Target, a bacterial methylenetetrahydrofolate reductase: MDTQNNNNFKAGSNLEKLLRRGEFVVTAELGPPRGASRDAVEEKAKLLTGCADAYNLTDCQTAMVRLSSIASGVMLLNMGMEPIIQMTCRDRNRIAMQSDILGAAALGMKNILCLTGDHQCFGDHPEAKGVFDIDSIQQLNMFREMRDEGKFQSGDELKVAPRLFLGSAANPFADPFKYRAPRLAKKIKAGSDFIQTQIIYNVKKFEEWMGHVRDMGLHKKVSILAGITPIKSLGMAKYMKKNVPGLDVPDEIIQRLEGVKSKKAEGINICLETIERVRKIEGVAGVHLMAIEWEETIPEIVERAGLLPRPTL

Starting design, a 67-residue minibinder: SILEGMTLREKSSAAMSRLEEETGDSDEMPNAMVYVYARAVDDDSDDDDEDEEKGEKLLEEAIERMF

Predicted structure:
């Protein structure tokens, strides 16, 4: 084992240790169920175990009520899997955020993704009031101060500081493009230790964004995990291209899917090519796999991308 | 409504702009819009045009609730 710099970990999670070693990491999204079912969480976990270095437990994704991220994280820990809990600003104020992160840390969770969250208009309770007391950058800074300074946001002493490896999201494809790398710099300054990016279909534009990131030296300050989502159908690709600003679906993706009988197989091929291309980009530290209602493809993708077996500590 | 006369893409852009203005962050909203599509369509569907229309209808309804 390489012993260089191994005593200065923020949290000492497996994810953090692998990134410190310079391993190309894999994270994967695991969506909690819409019910009080441990079995539903554990069946998805069994499907994914061994395929990633850490697993994102989403926080009422798309503002649909789901089993909580923290509870799901406990279930993963009990299975020997490393969680990344997600916590949105949509559903709770800073008091609840601080209380919940203390709970998560006490239960053994070390990785957290700080998110603004999807607006409640997309969910099953559009009349619910979003909280948004603070934003995700303020959330990052608050958690960094709890970890590093042993203080609540109020300034009061925190007796046992939580050990946290802090993450946030980035979108290379939002406008104006020239502000995307400076926005990442703000999240890094606030305390982000890792980034999981928005879905990449336009690898050339992602490479250009990474050029801006490297010009600012940001790749040396944060671990960037490239967001990857396999396309399940031609309808999905057309919908995204036509209706979703902030994703960039090139014409060639549509043409490839139109030219084949098996859209699912070609969607996986595109995904594998994307992984191969992004891992060659200097400053990309791994991939984050988001299989939208298609988690059963993740083991195949990781194996065919040459990412198995995952490294051990 | 302030959305009258807009295409669905223009409505999607308006939703992202409003969220950015209200919260300072819209980086995650494109992903939510993709999940709207996934919720609208059947797993075994083989009609891409019908699926696209179902996704678009649900997306438009969701955005209109925001305004």

The site on the target comprised a helix spanning L234 to N243 and the loop after it, a stretch from L115 to F122, a basic patch of R180, R183 and K187, and a region around E29, Q61, T62 and I292. The binder met it with three helices and their connecting loops. All structures and binding changes described here were computed, not observed. Each mutant carried one swap and was compared with the incumbent, the best design up to that point. Swapped residues belong to the binder, and their partners to the target unless stated otherwise.

The first mutant was D48→Y, in helix 3, where the aspartate lay against L234 and G235 and hydrogen-bonded to the G235 backbone. Binding held steady, per the model. The tyrosine lost that bond but reached S233 and K263 as well, so the added packing may have offset the loss.

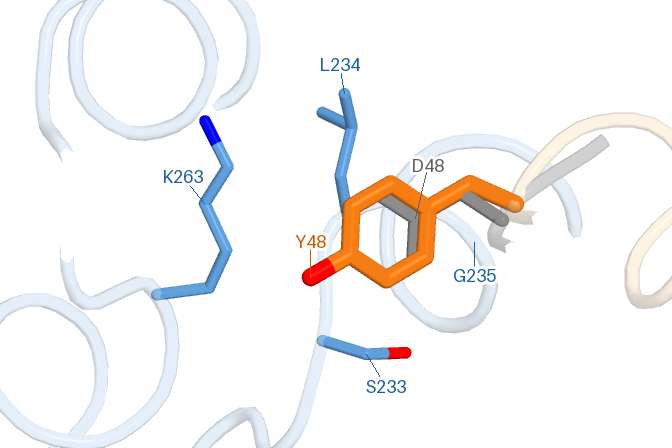
D48→Y with target S233, L234, G235 and K263, showing the old side chain in gray, the new one in orange and the target's residues in blue. The close-ups each come from a single predicted structure, whose polar contacts are dashed; the text goes by what most predictions agree on, which may be fewer bonds.

L59→M replaced a helix 3 leucine that rested on Y239. The swap was predicted to be unfavorable for binding. Methionine still touched Y239, so the contacts do not explain the drop, though a flexible chain may fit the ring less snugly than a branched one.

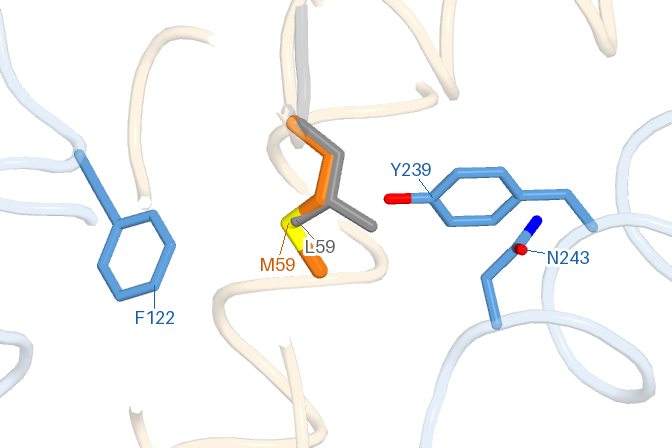
L59→M with target F122, Y239 and N243.

In helix 1, R9→Y removed an arginine that hydrogen-bonded to the backbone of K241 and K242 and packed against P245. According to the prediction, the binder was no better or worse at holding the target. The tyrosine lay against N243 and P245, apparently making up in packing what it gave away in hydrogen bonds.

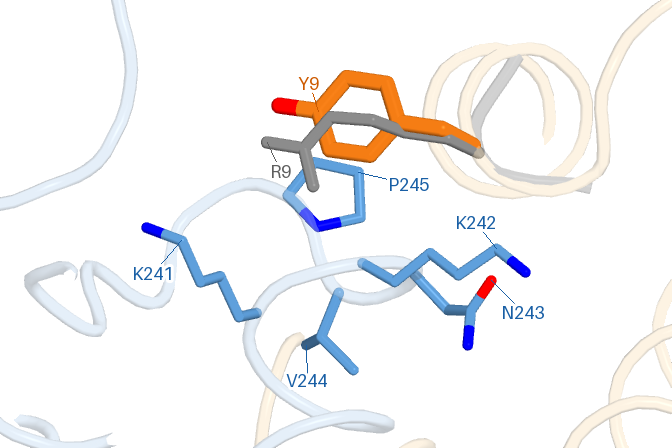
R9→Y with target K241 through P245.

D27→N neutralized a loop aspartate that formed salt bridges with R180, R183 and K187, touched N171 and bonded to Q198 through its own backbone. Computed binding moved in neither direction. The asparagine exchanged all of these for a hydrogen bond to D118. Binder E20 and D25 still paired with R183, which may be why this charge was dispensable.

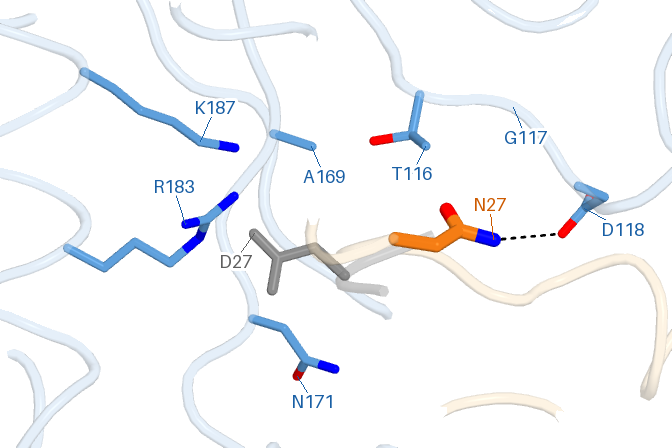
D27→N with target T116, G117, D118, N171, R183 and K187.

V36→W enlarged a helix 2 valine that only grazed F122 and Y239. Predicted binding suffered badly. The tryptophan packed against F122 and hydrogen-bonded to its backbone, while binder R39 lost its own bond to that backbone. The indole was probably too bulky for this space and disturbed its neighbors.

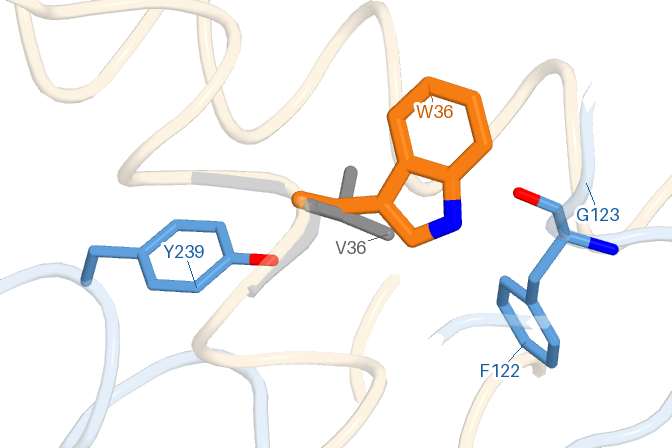
V36→W with target F122, G123 and Y239.

E56→D shortened a helix 3 glutamate that packed against Y239 and N243, formed a salt bridge with K242 and hydrogen-bonded to N243. Binding dropped in the model. The aspartate kept both polar interactions but lost the packing, which suggests that the length of the side chain mattered as well as its charge.

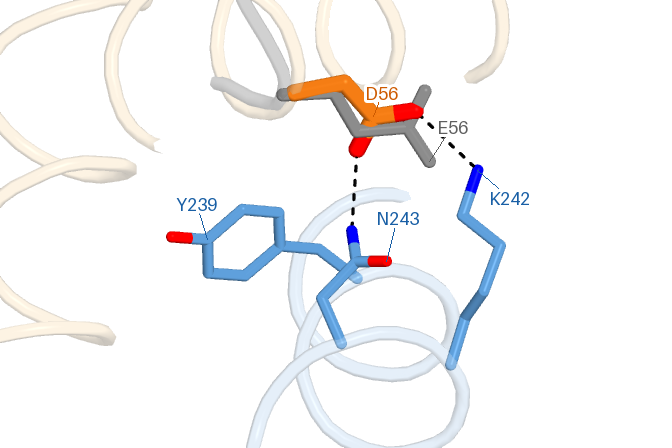
E56→D with target Y239, K242 and N243.

Y35→L, in helix 2, replaced a tyrosine that hydrogen-bonded to target E29 and Q61 and lay against Q61, T62 and I292. The swap was computed to be neutral for binding. Leucine preserved the packing without the hydrogen bonds, implying that those bonds contributed little on balance.

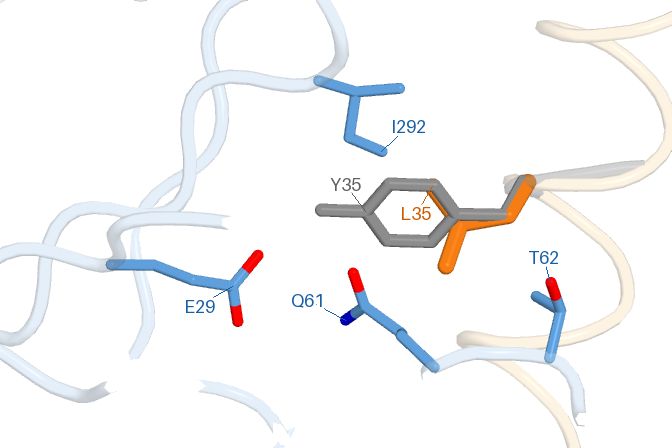
Y35→L with target E29, Q61, T62 and I292.

Y37→L took out another helix 2 tyrosine, which covered G235, M236 and Y239 and hydrogen-bonded to the M236 backbone. The prediction made this mutant worse at holding the target. Leucine still met M236 and Y239 but lost G235 and the hydrogen bond. A flat ring probably suits the helix surface left open by a glycine.

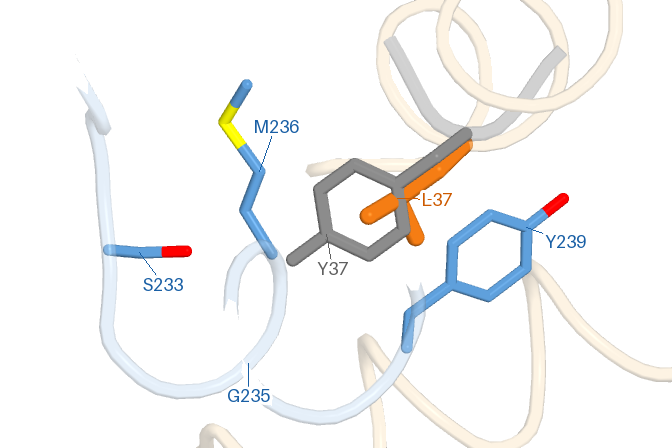
Y37→L with target S233, G235, M236 and Y239.

Near the end of helix 3, R65→H replaced an arginine that hydrogen-bonded to the C121 backbone and touched P126. The model showed no shift in binding either way. Histidine packed against both residues without the bond, so this position seemed not to depend on a long, charged side chain.

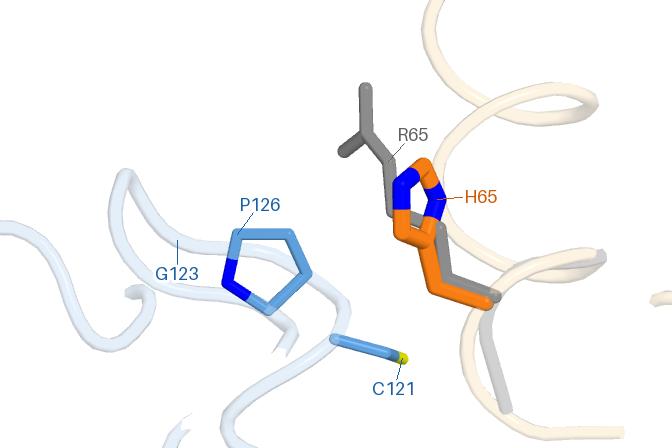
R65→H with target C121, G123 and P126.

Y35→F removed only the hydroxyl of the tyrosine that bonded to target E29 and Q61. Predicted binding was unaffected. Like leucine, phenylalanine kept the packing on Q61, T62 and I292, again suggesting that the hydroxyl was expendable.

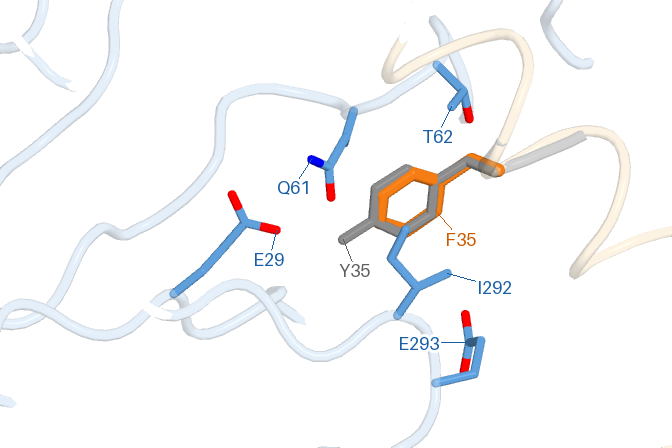
Y35→F with target E29, Q61, T62, I292 and E293.

E28→D shortened a glutamate at the start of helix 2 that packed against L115 and T116, hydrogen-bonded to the backbone of T116 and G117, and sat close to the like charge of D118. Binding rose, per the model, and this mutant became the incumbent. The aspartate lay against L115 and G117, kept the G117 bond and was no longer close to D118. Reduced repulsion is a plausible reason, although that close approach had also vanished in some earlier mutants that gained nothing.

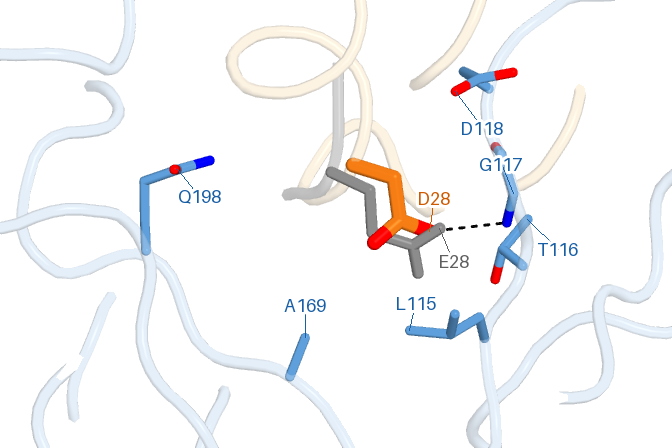
E28→D with target L115, T116, G117, D118, A169 and Q198.

With D28 in place, A38→F enlarged a helix 2 alanine that hardly reached I292 and E293. The swap was favorable for predicted binding and was carried forward. The ring packed against M236, I292 and E293, probably filling a partly hydrophobic space that the methyl group had left empty.

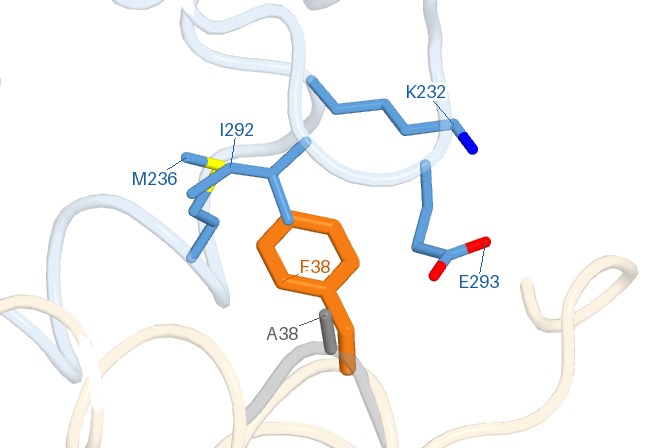
A38→F with target K232, M236, I292 and E293.

P30→T replaced a proline early in helix 2 that rested on G246 and L247. According to the prediction, the binder held the target less well, and the incumbent stayed. Threonine kept both contacts, added Q198 and hydrogen-bonded to the P245 backbone, but binder M29 lost its contact with D118 and binder L19 shifted from F132 to H119. The rigid proline may have helped to set the position of the helix.

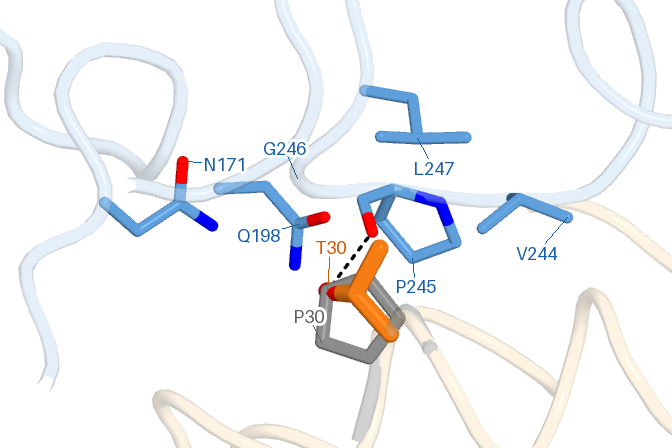
P30→T with target N171, Q198 and V244 through L247.

L59→Q put a polar amide in place of the leucine on Y239. The computed change in binding was steeply downward. Glutamine hydrogen-bonded to Y239 and to the N243 backbone but no longer packed on the ring. Together with the smaller loss for methionine, this suggests a need for a well-fitted hydrophobic side chain that hydrogen bonds could not meet.

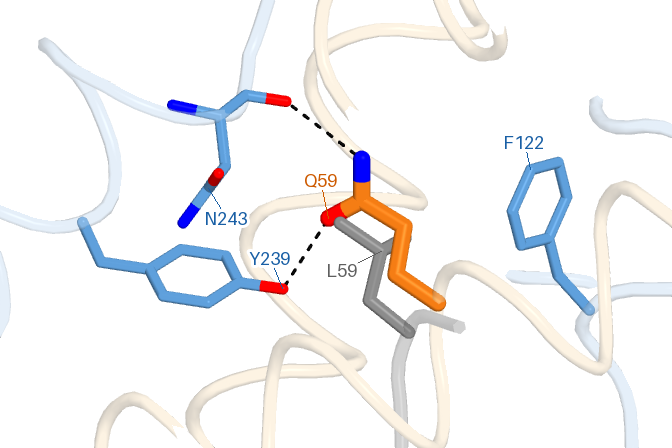
L59→Q with target F122, Y239 and N243.

Y35→R introduced a positive charge where the incumbent's tyrosine hydrogen-bonded to target E29 and packed against Q61, T62 and I292. Modelled binding improved, and the mutant became the incumbent. Arginine kept that packing and formed a salt bridge with E29. Since leucine and phenylalanine had kept the packing on the starting design without any gain, the charge pair was the likely source of the benefit.

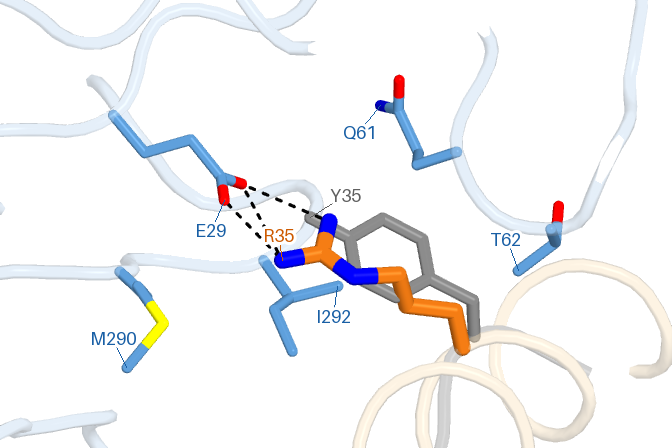
Y35→R with target E29, Q61, T62, M290 and I292.

F38→D exchanged the ring lying against M236, I292 and E293 for a short acid. Binding fell sharply in the model, and the phenylalanine was retained. The aspartate formed a salt bridge with K232 and still touched I292 and E293, but it lost M236. The bridge probably could not repay the lost hydrophobic contact and the cost of placing a carboxylate beside I292 and the acidic E293.

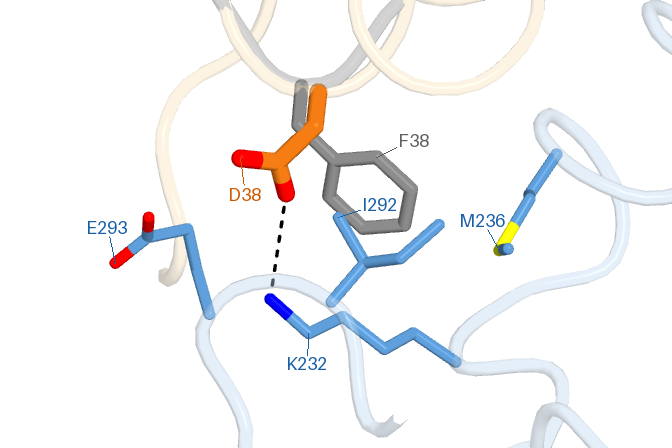
F38→D with target K232, M236, I292 and E293.

M33→F replaced a helix 2 methionine that packed against F122 and V244 and hydrogen-bonded to Y239 through its own backbone. The swap was predicted to be neutral and was not kept. Phenylalanine preserved those interactions and added P245, while binder D25 lost its contacts with T116. The position appeared to accept either large hydrophobic residue.

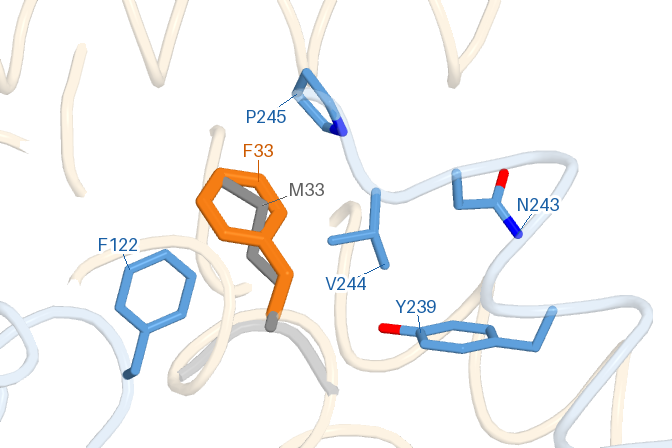
M33→F with target F122, Y239, N243, V244 and P245.

The best design overall combined E28→D, A38→F and Y35→R. It was predicted to bind far better than the starting design, and its interface was modelled with confidence.

Final design: SILEGMTLREKSSAAMSRLEEETGDSDDMPNAMVRVYFRAVDDDSDDDDEDEEKGEKLLEEAIERMF

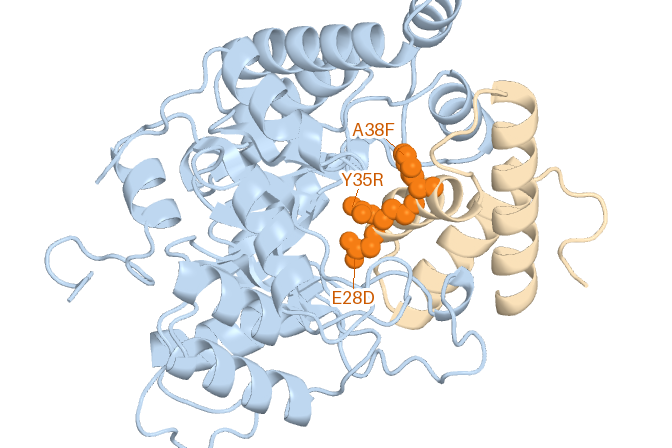
The whole final complex, with the target in pale blue, the binder in pale orange and the side chains that differ from the start as orange spheres.

For this target, the predictions favored an interface carried by binder helices 2 and 3, with close packing along the target helix that bears M236 and Y239. They favored tyrosine at binder position 37 over target G235 and M236, phenylalanine at 38 against M236 and I292, leucine at 59 on Y239, and proline at 30 against G246 and L247. Charges fared best when matched in both sign and length: a short aspartate at 28 by the G117 backbone, an arginine at 35 reaching target E29, and a full-length glutamate at 56 pairing with K242 while packing on Y239. Binder positions 9, 27, 33, 48 and 65 each tolerated the one alternative tried.

The predictions disfavored tryptophan at binder position 36 beside target F122, shortening at 37 or 56, threonine at 30 and even methionine at 59. Polar replacements for the hydrophobic residues at 38 and 59 were especially costly, as neither a new salt bridge nor new hydrogen bonds rescued predicted binding there.